Binder substitutions against an Acidithiobacillaceae nucleotidyltransferase

The target is a nucleotidyltransferase from Acidithiobacillaceae.

Target sequence: MAKSQQQSRLRRLLVVESARIMADEGVVDFRVAKEKAARRLGAGGDAQQDWPSNAEIEEELQSRLQLFHGQVHEAELRQLREQAAQAMQWLAEFRPRLTGPVLTGTATRHAPVTLHLFVDAPESVIFFLMDQKVAYEEVWQRLHYGDAPARDYPCLKLNFAGADLRLVLFDLDEDRRSPASPVDGRPLRRATLAQLQKLLVESVPNPV

Starting minibinder sequence: MELEELRREAARHGPVLLDYFEEALRLPPEGAKRAVFRYRRSRHANLRSTMALARFLEALREYRARRAAR

Predicted structure:
């Protein structure tokens, strides 16, 4: 078999296995899923530049969730979206926007609910959580806009109503542009509470 | 986290942040929050150091609450 055919076959296997790991094992990070897939396929020593794109894996993940997870996926996604709406109401003063797999429809039951908050003073979110007696963990996410260098953004991880909630803190004036999507590098989709509520209404089955 | 551990963590961010932490330690909760807002406006602040100071004051509040509950 020609070397280029073998490389194309391996790339396809990595896409399928990465998507399976994300769908079935609850892995949310594309890099982690690809590394795990490569190890299982005996490709851990291959150059990572030949590995599939995140967009290829996302497309396969979407297809797999529809084909093999059907009604269970729809129910889990709806529950996460309902939890996101509750969190956005709770955090209304911080101009919350929903993003990530819960918005785009590829979230599994283990997926975090990611909200972008827009604040004048990011410490005010910490003081809000302190006053509500809510425990959180501070981590940092690396994000960039278009071709600009990446910056680190504070991210507060907490449990809210059973959901793994992630609050990424932005300056007030950053609501007019979105950072690059990890899927395809295009501007990341963000949704308001009103837009999320519209999605929840549209996903309810019509009465028979 | 114990108070001396909090002091060591604050000191790793430098003497200016430590000074703000020590000031906040002597203040009631609303005064401590105002110390963070004052630090943020100083020429020594950046996003990471401001967030760190806010976390240290949260940990201090939790420490005091645990002691008061004994």
């Amino acid at each position: 078999m020609a070397k280029s055919q073998q490389q194309s076959r391996l790339r396809r296997l990595l896409v399928v296995e990465s998507a399976r790991i994300m769908a079935d094992e609850g892995v949310v990070d594309f890099r982690v899923a690809k590394e795990k897939a490569a190890r299982r396929l005996g490709a851990g020593g291959d150059a990572q530049q030949d590995w599939p794109s995140n967009a290829e894996i996302e497309e396969e993940l979407q297809s797999r969730l529809q084909l093999f997870h059907g009604q269970v996926h729809e129910a889990e996604l709806r529950q996460l979206r309902e939890q996101a709406a509750q969190a956005m109401q709770w955090l209304a003063e911080f101009r919350p926007r929903l993003t990530g797999p819960v918005l785009t429809g590829t979230a599994t039951r283990h997926a975090p609910v990611t909200l972008h908050l827009f604040v004048d003073a990011p410490e005010s979110v910490i003081f809000f959580l302190m006053d509500q007696k809510v425990a959180y963990e501070e981590v940092w996410q690396r994000l960039h806009y278009g071709d600009a260098p990446a910056r680190d953004y504070p991210c507060l991880k907490l449990n809210f109503a059973g959901a793994d909630l992630r609050l990424v803190l932005f300056d007030l004036d950053e609501d007019r542009r979105s950072p690059a999507s990890p899927v395809d590098g295009r501007p990341l989709r963000r949704a308001t509470l009103a837009q999320l509520q519209k999605l929840l209404v549209e996903s309810v089955p019509n009465p028979v | 986290m114990e108070l001396e551990e909090l002091r060591r963590e604050a000191a790793r961010h430098g003497p200016v942040l430590l000074d703000y932490f020590e000031e906040a330690l002597r203040l009631p909760p609303e005064g401590a929050k105002r110390a963070v807002f004052r630090y943020r406006r100083s020429r020594h602040a950046n996003l990471r150091s401001t967030m760190a100071l806010a976390r240290f004051l949260e940990a201090l509040r939790e420490y005091r609450a645990r002691r008061a509950a004994r």

All structures and outcomes here are computed predictions, and none comes from an experiment.

Step 1 makes the substitution M51I in the starting binder, our initial reference, meaning the best design so far. M51, on binder helix 4, lies among the target's P122, I126, E138, W140 and P154. Predicted affinity is lower. The variant has no reliable pose, but a shorter, beta-branched side chain may fit this largely hydrophobic patch less well than flexible methionine.

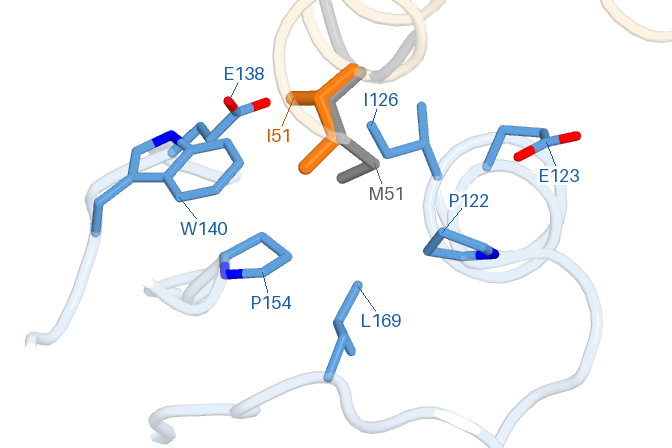
M51I overlaid on the reference pose, with the old side chain gray, the new one orange, and target residues including I126, W140 and P154 blue. Each close-up shows one of several predicted models, with close polar atoms joined by dashes; some don't hold up in repeat predictions, and the text doesn't count them.

Step 2 tries M51W, replacing the same methionine between the target's I126 and W140. The variant is expected to be a weaker binder. Its placement is uncertain, though a rigid indole is plausibly too bulky here. Hydrophobicity alone seems insufficient, and M51 stays.

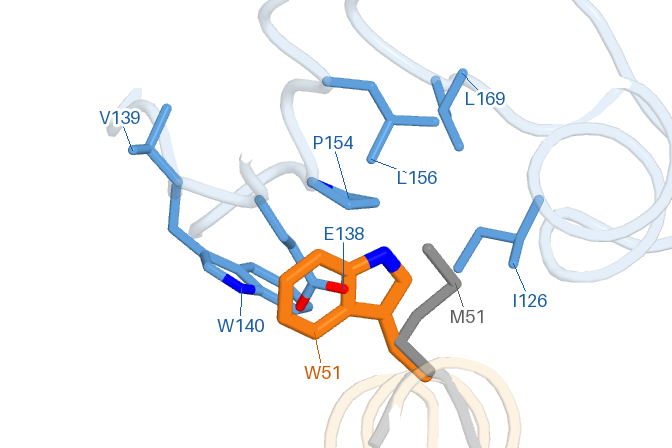
M51W overlaid on the reference pose, near target I126, W140, L156 and L169.

Step 3 is L47R, at a helix 4 leucine that rests against the target's P122, W140 and P154. The predicted effect is negative. No dependable pose emerges, so we can only suggest that this reference accommodates a large guanidinium group poorly beside those rings.

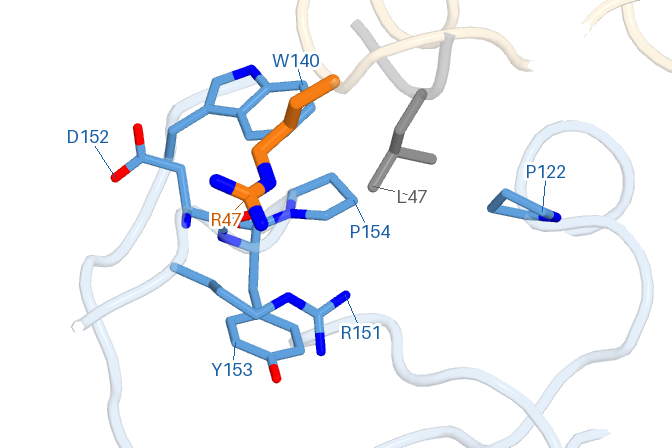
L47R overlaid on the reference pose, near target P122, W140 and P154.

In step 4, R48L replaces an arginine that lies against the target's W140 and forms a salt bridge with its D152. This is expected to hurt. The new contacts are unresolved, but leucine offers neither a charge for the aspartate nor a flat face for the tryptophan, and either loss could matter.

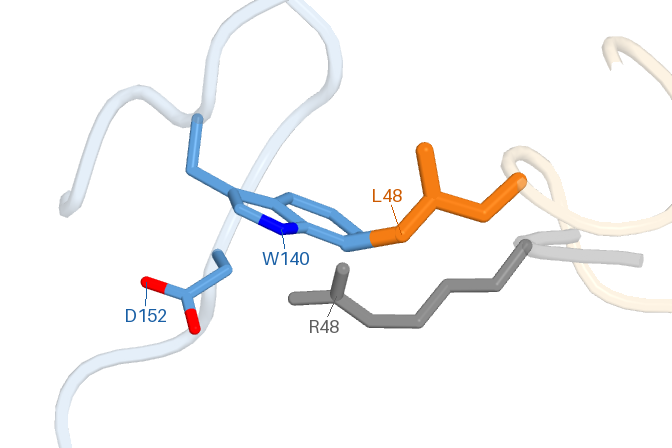
R48L beside target W140 and D152.

Step 5 makes R55K, where the binder's arginine pairs with the target's E138. The substitution is predicted to be harmful, and the complex cannot be modelled with confidence. Lysine keeps the charge, so arginine's reach or hydrogen bonding may count in this particular reference.

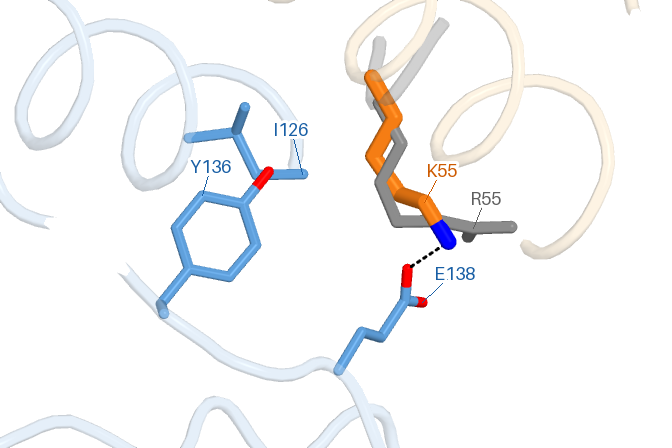
R55K with target I126, Y136 and E138.

Step 6 moves to binder helix 3 with R40F. R40 touches the target's A121 and makes a salt bridge to its E123. Predicted affinity is lower. There is no trustworthy pose to inspect, but the likely cost is leaving an acidic group without its positive partner.

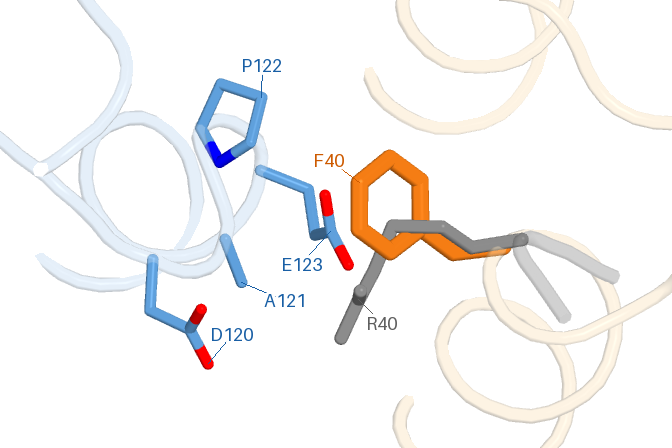
R40F overlaid on the reference pose, near target D120, A121, P122 and E123.

Step 7 is E58A, on helix 4. The glutamate leans on the target's M130 and hydrogen bonds to its Y136. The predicted effect is positive, and this variant becomes the reference. Alanine keeps the M130 contact without the hydrogen bond. Nearby, binder A54 trades target F127 for E123, and binder M51 loses touch with target E138. Holding a carboxylate against a nonpolar methionine probably costs more than the hydrogen bond repays.

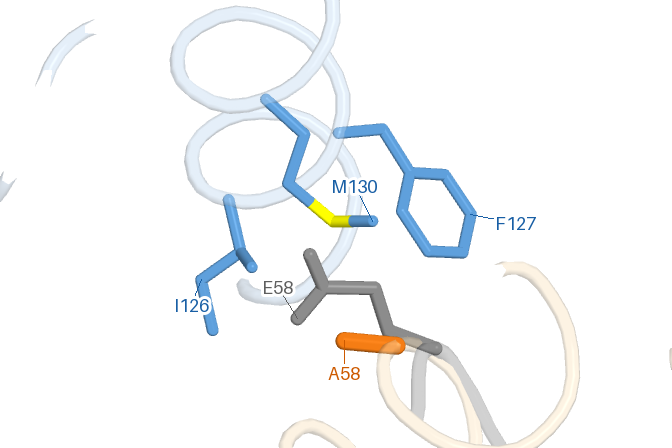
E58A near target I126, F127 and M130, with the old binder overlaid on the new pose.

Step 8 tries R48M, at the arginine that still contacts the target's W140 and D152. The variant is expected to be a much weaker binder, and its pose is unreliable. Like leucine, methionine is neither charged nor planar, which suggests that a nonpolar chain alone cannot do this job.

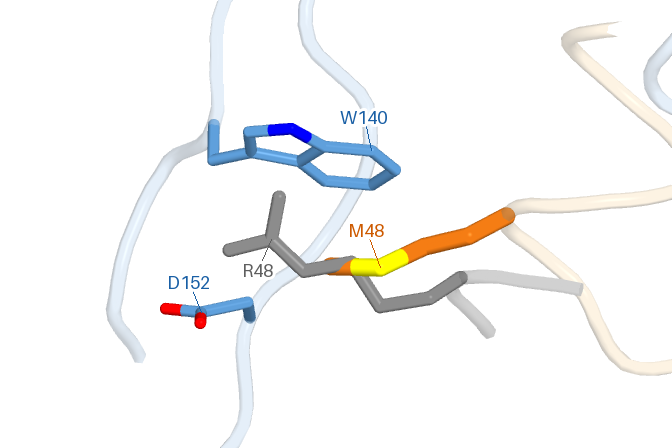
R48M beside target W140 and D152.

In step 9, L47M replaces a leucine that now touches the target's W140 and Y153. Predicted affinity is about the same, so the reference keeps leucine. Methionine retains Y153 but leaves W140, implying some freedom in how this position packs.

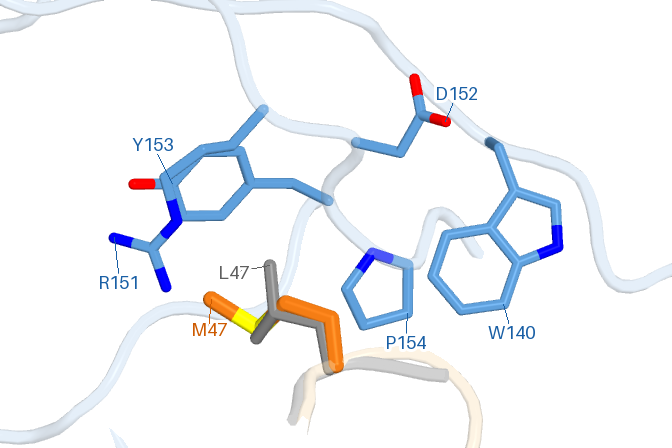
L47M with target W140, Y153 and P154.

Step 10 makes R61L, further along helix 4. In the reference, R61 lies on the target's F127 and forms a salt bridge with its D131. Predicted affinity is much higher, and R61L joins E58A in the reference. Leucine contacts target F127 and M130, while binder R55 gains a contact with target Y136. Nonpolar packing may contribute, but the benefit could come chiefly from removing a long, positive side chain that suits the site poorly despite its salt bridge.

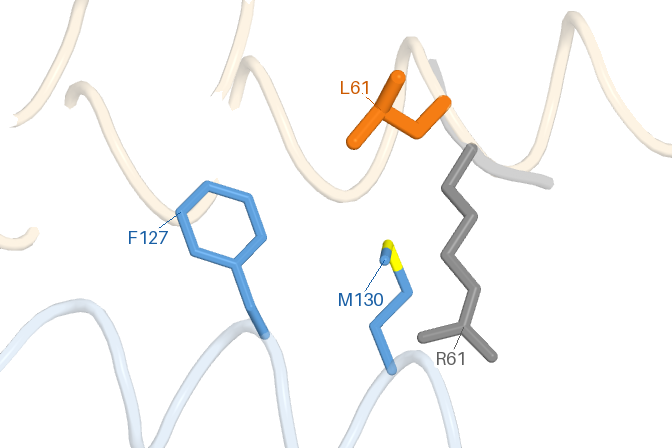
R61L near target F127 and M130, with the old binder overlaid on the new pose.

Step 11 is F37H, at a helix 3 phenylalanine that only grazes the target's E123. It is predicted to be helpful and is carried forward. Histidine hydrogen bonds to E123 and sits against both it and target F127. Binder T50 also reaches E123, and F127 gains binder A54 while losing A58 and L61. A ring that can donate a hydrogen bond is probably a better neighbour for a carboxylate than a purely nonpolar one.

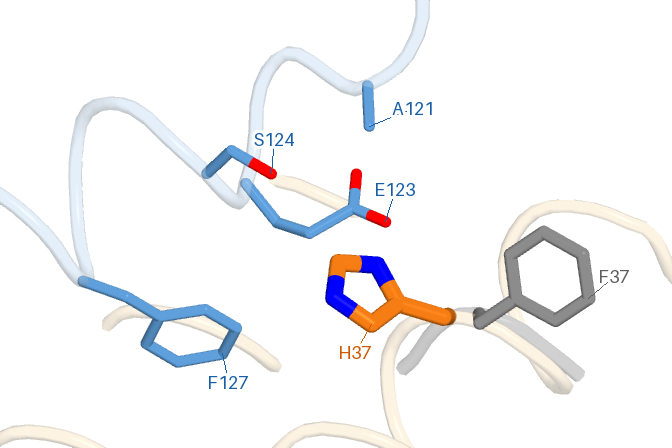
F37H with target A121, E123, S124 and F127.

Step 12 reverses a charge with E62R, where the helix 4 glutamate just brushes the target's M130. The predicted effect is neutral, and the reference is unchanged. Arginine finds no lasting partner, and binder R55 loses its packing against target E138. Position 62 appears too peripheral for its charge to matter much.

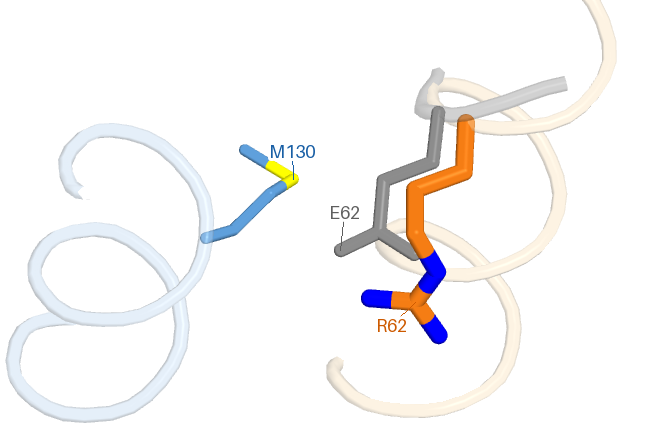
E62R near target M130.

Step 13 tries L47K, with the leucine now against the target's P122, W140 and P154. It is predicted to be harmless but brings no gain, so leucine stays. Lysine keeps W140 and P154 and adds a salt bridge to target D171. Its methylene chain may stand in for leucine while its charged tip finds a partner. Arginine was tried in a different reference, so the two positive residues cannot be compared directly.

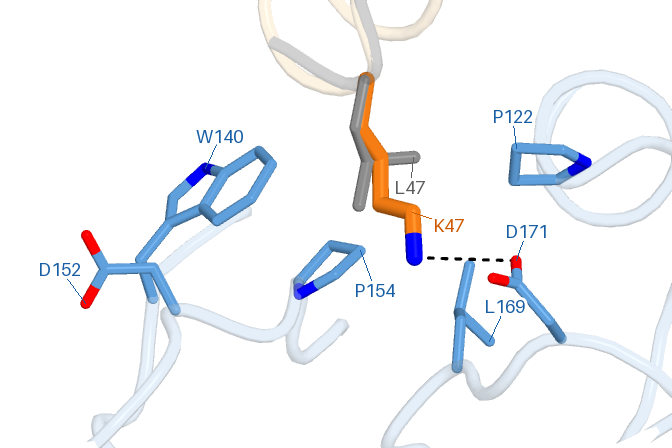
L47K with target P122, W140, P154 and D171.

In step 14, K33M replaces a helix 3 lysine that runs along the target's F127 and pairs with its D131. This is expected to hurt, and K33 is retained. Methionine keeps the F127 contact but cannot form the salt bridge. Binder A58 and L61 now meet F127 as A54 leaves it, and binder T50 loses target E123. The missing charge pair is the simplest explanation, although the shifted packing may share the blame.

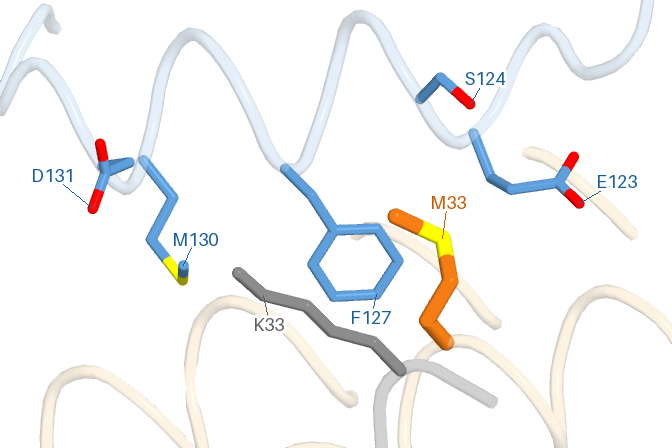
K33M with target E123, F127, M130 and D131.

Step 15 applies R55K to the current reference, where the arginine still pairs with the target's E138. Predicted affinity is essentially unchanged, and R55 stays. Lysine preserves both the packing and the salt bridge. The contrast with step 5 suggests that an interface better supported elsewhere can absorb a change that the starting one cannot.

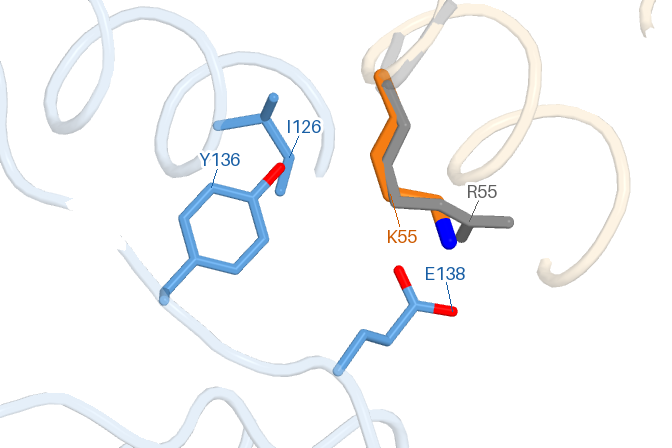
R55K in the current reference, with target I126, Y136 and E138.

Step 16 is L61D, at a leucine that touches the target's M130. The predicted effect is neutral, so the reference keeps leucine. Aspartate still meets M130, as binder L57 now does, while binder A54 loses target F127 and binder E30 comes close to the like-charged target D131. These contacts do not readily explain the tolerance. The result does suggest that step 10 owes more to losing arginine than to gaining a hydrophobic residue.

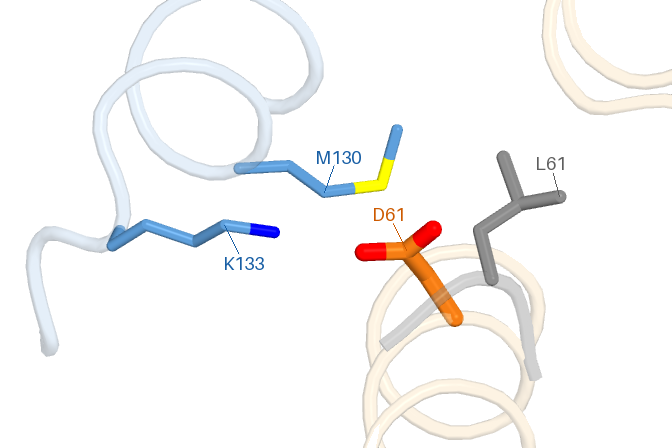
L61D near target M130 and K133.

Step 17 makes R48Y, at the arginine that rests on the target's W140 and bridges to its D152. The variant is expected to bind about as well as the reference and is not adopted. Tyrosine keeps the W140 contact without the salt bridge. A flat group, which arginine and tyrosine have and leucine and methionine lack, may be what matters, though the references differ between these steps.

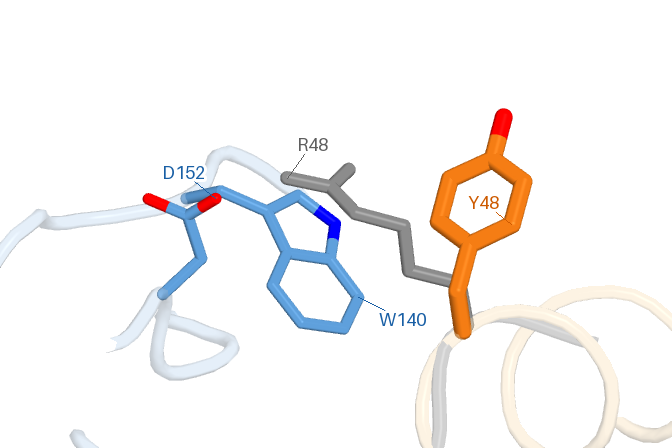
R48Y beside target W140 and D152.

The best design overall is E58A+R61L+F37H, with much higher predicted affinity than the start and a confidently modelled interface.

Final sequence: MELEELRREAARHGPVLLDYFEEALRLPPEGAKRAVHRYRRSRHANLRSTMALARFLAALLEYRARRAAR

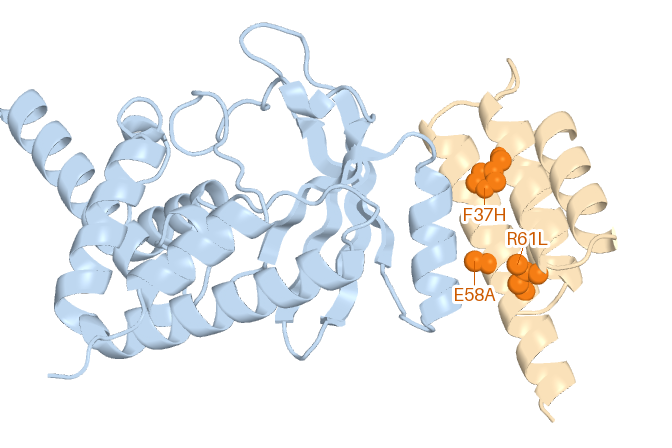
The final complex, with the target pale blue, the binder pale orange and the side chains that differ from the start as orange spheres.

Against this target, the predictions favor two helices covering a nonpolar surface edged with acidic residues. On binder helix 4, they favor flexible methionine at 51 among target P122, I126, W140, P154 and L169, over isoleucine or tryptophan. Position 48 appears to want a planar group against target W140, from arginine or tyrosine, with leucine and methionine best avoided. Leucine suits 47, where methionine and lysine are tolerated in the references tested and arginine is disfavored in the starting one. Arginine at 55 is the more dependable partner for target E138.

On binder helix 3, the predictions favor polar partners for the target's acids: K33 for D131, and R40 and H37 for E123. The nonpolar alternatives tried at these positions all have lower predicted affinity. Near target M130, the preference is for small alanine over glutamate at binder position 58 and for leucine or aspartate over arginine at 61, even though each choice gives up a modelled hydrogen bond or salt bridge.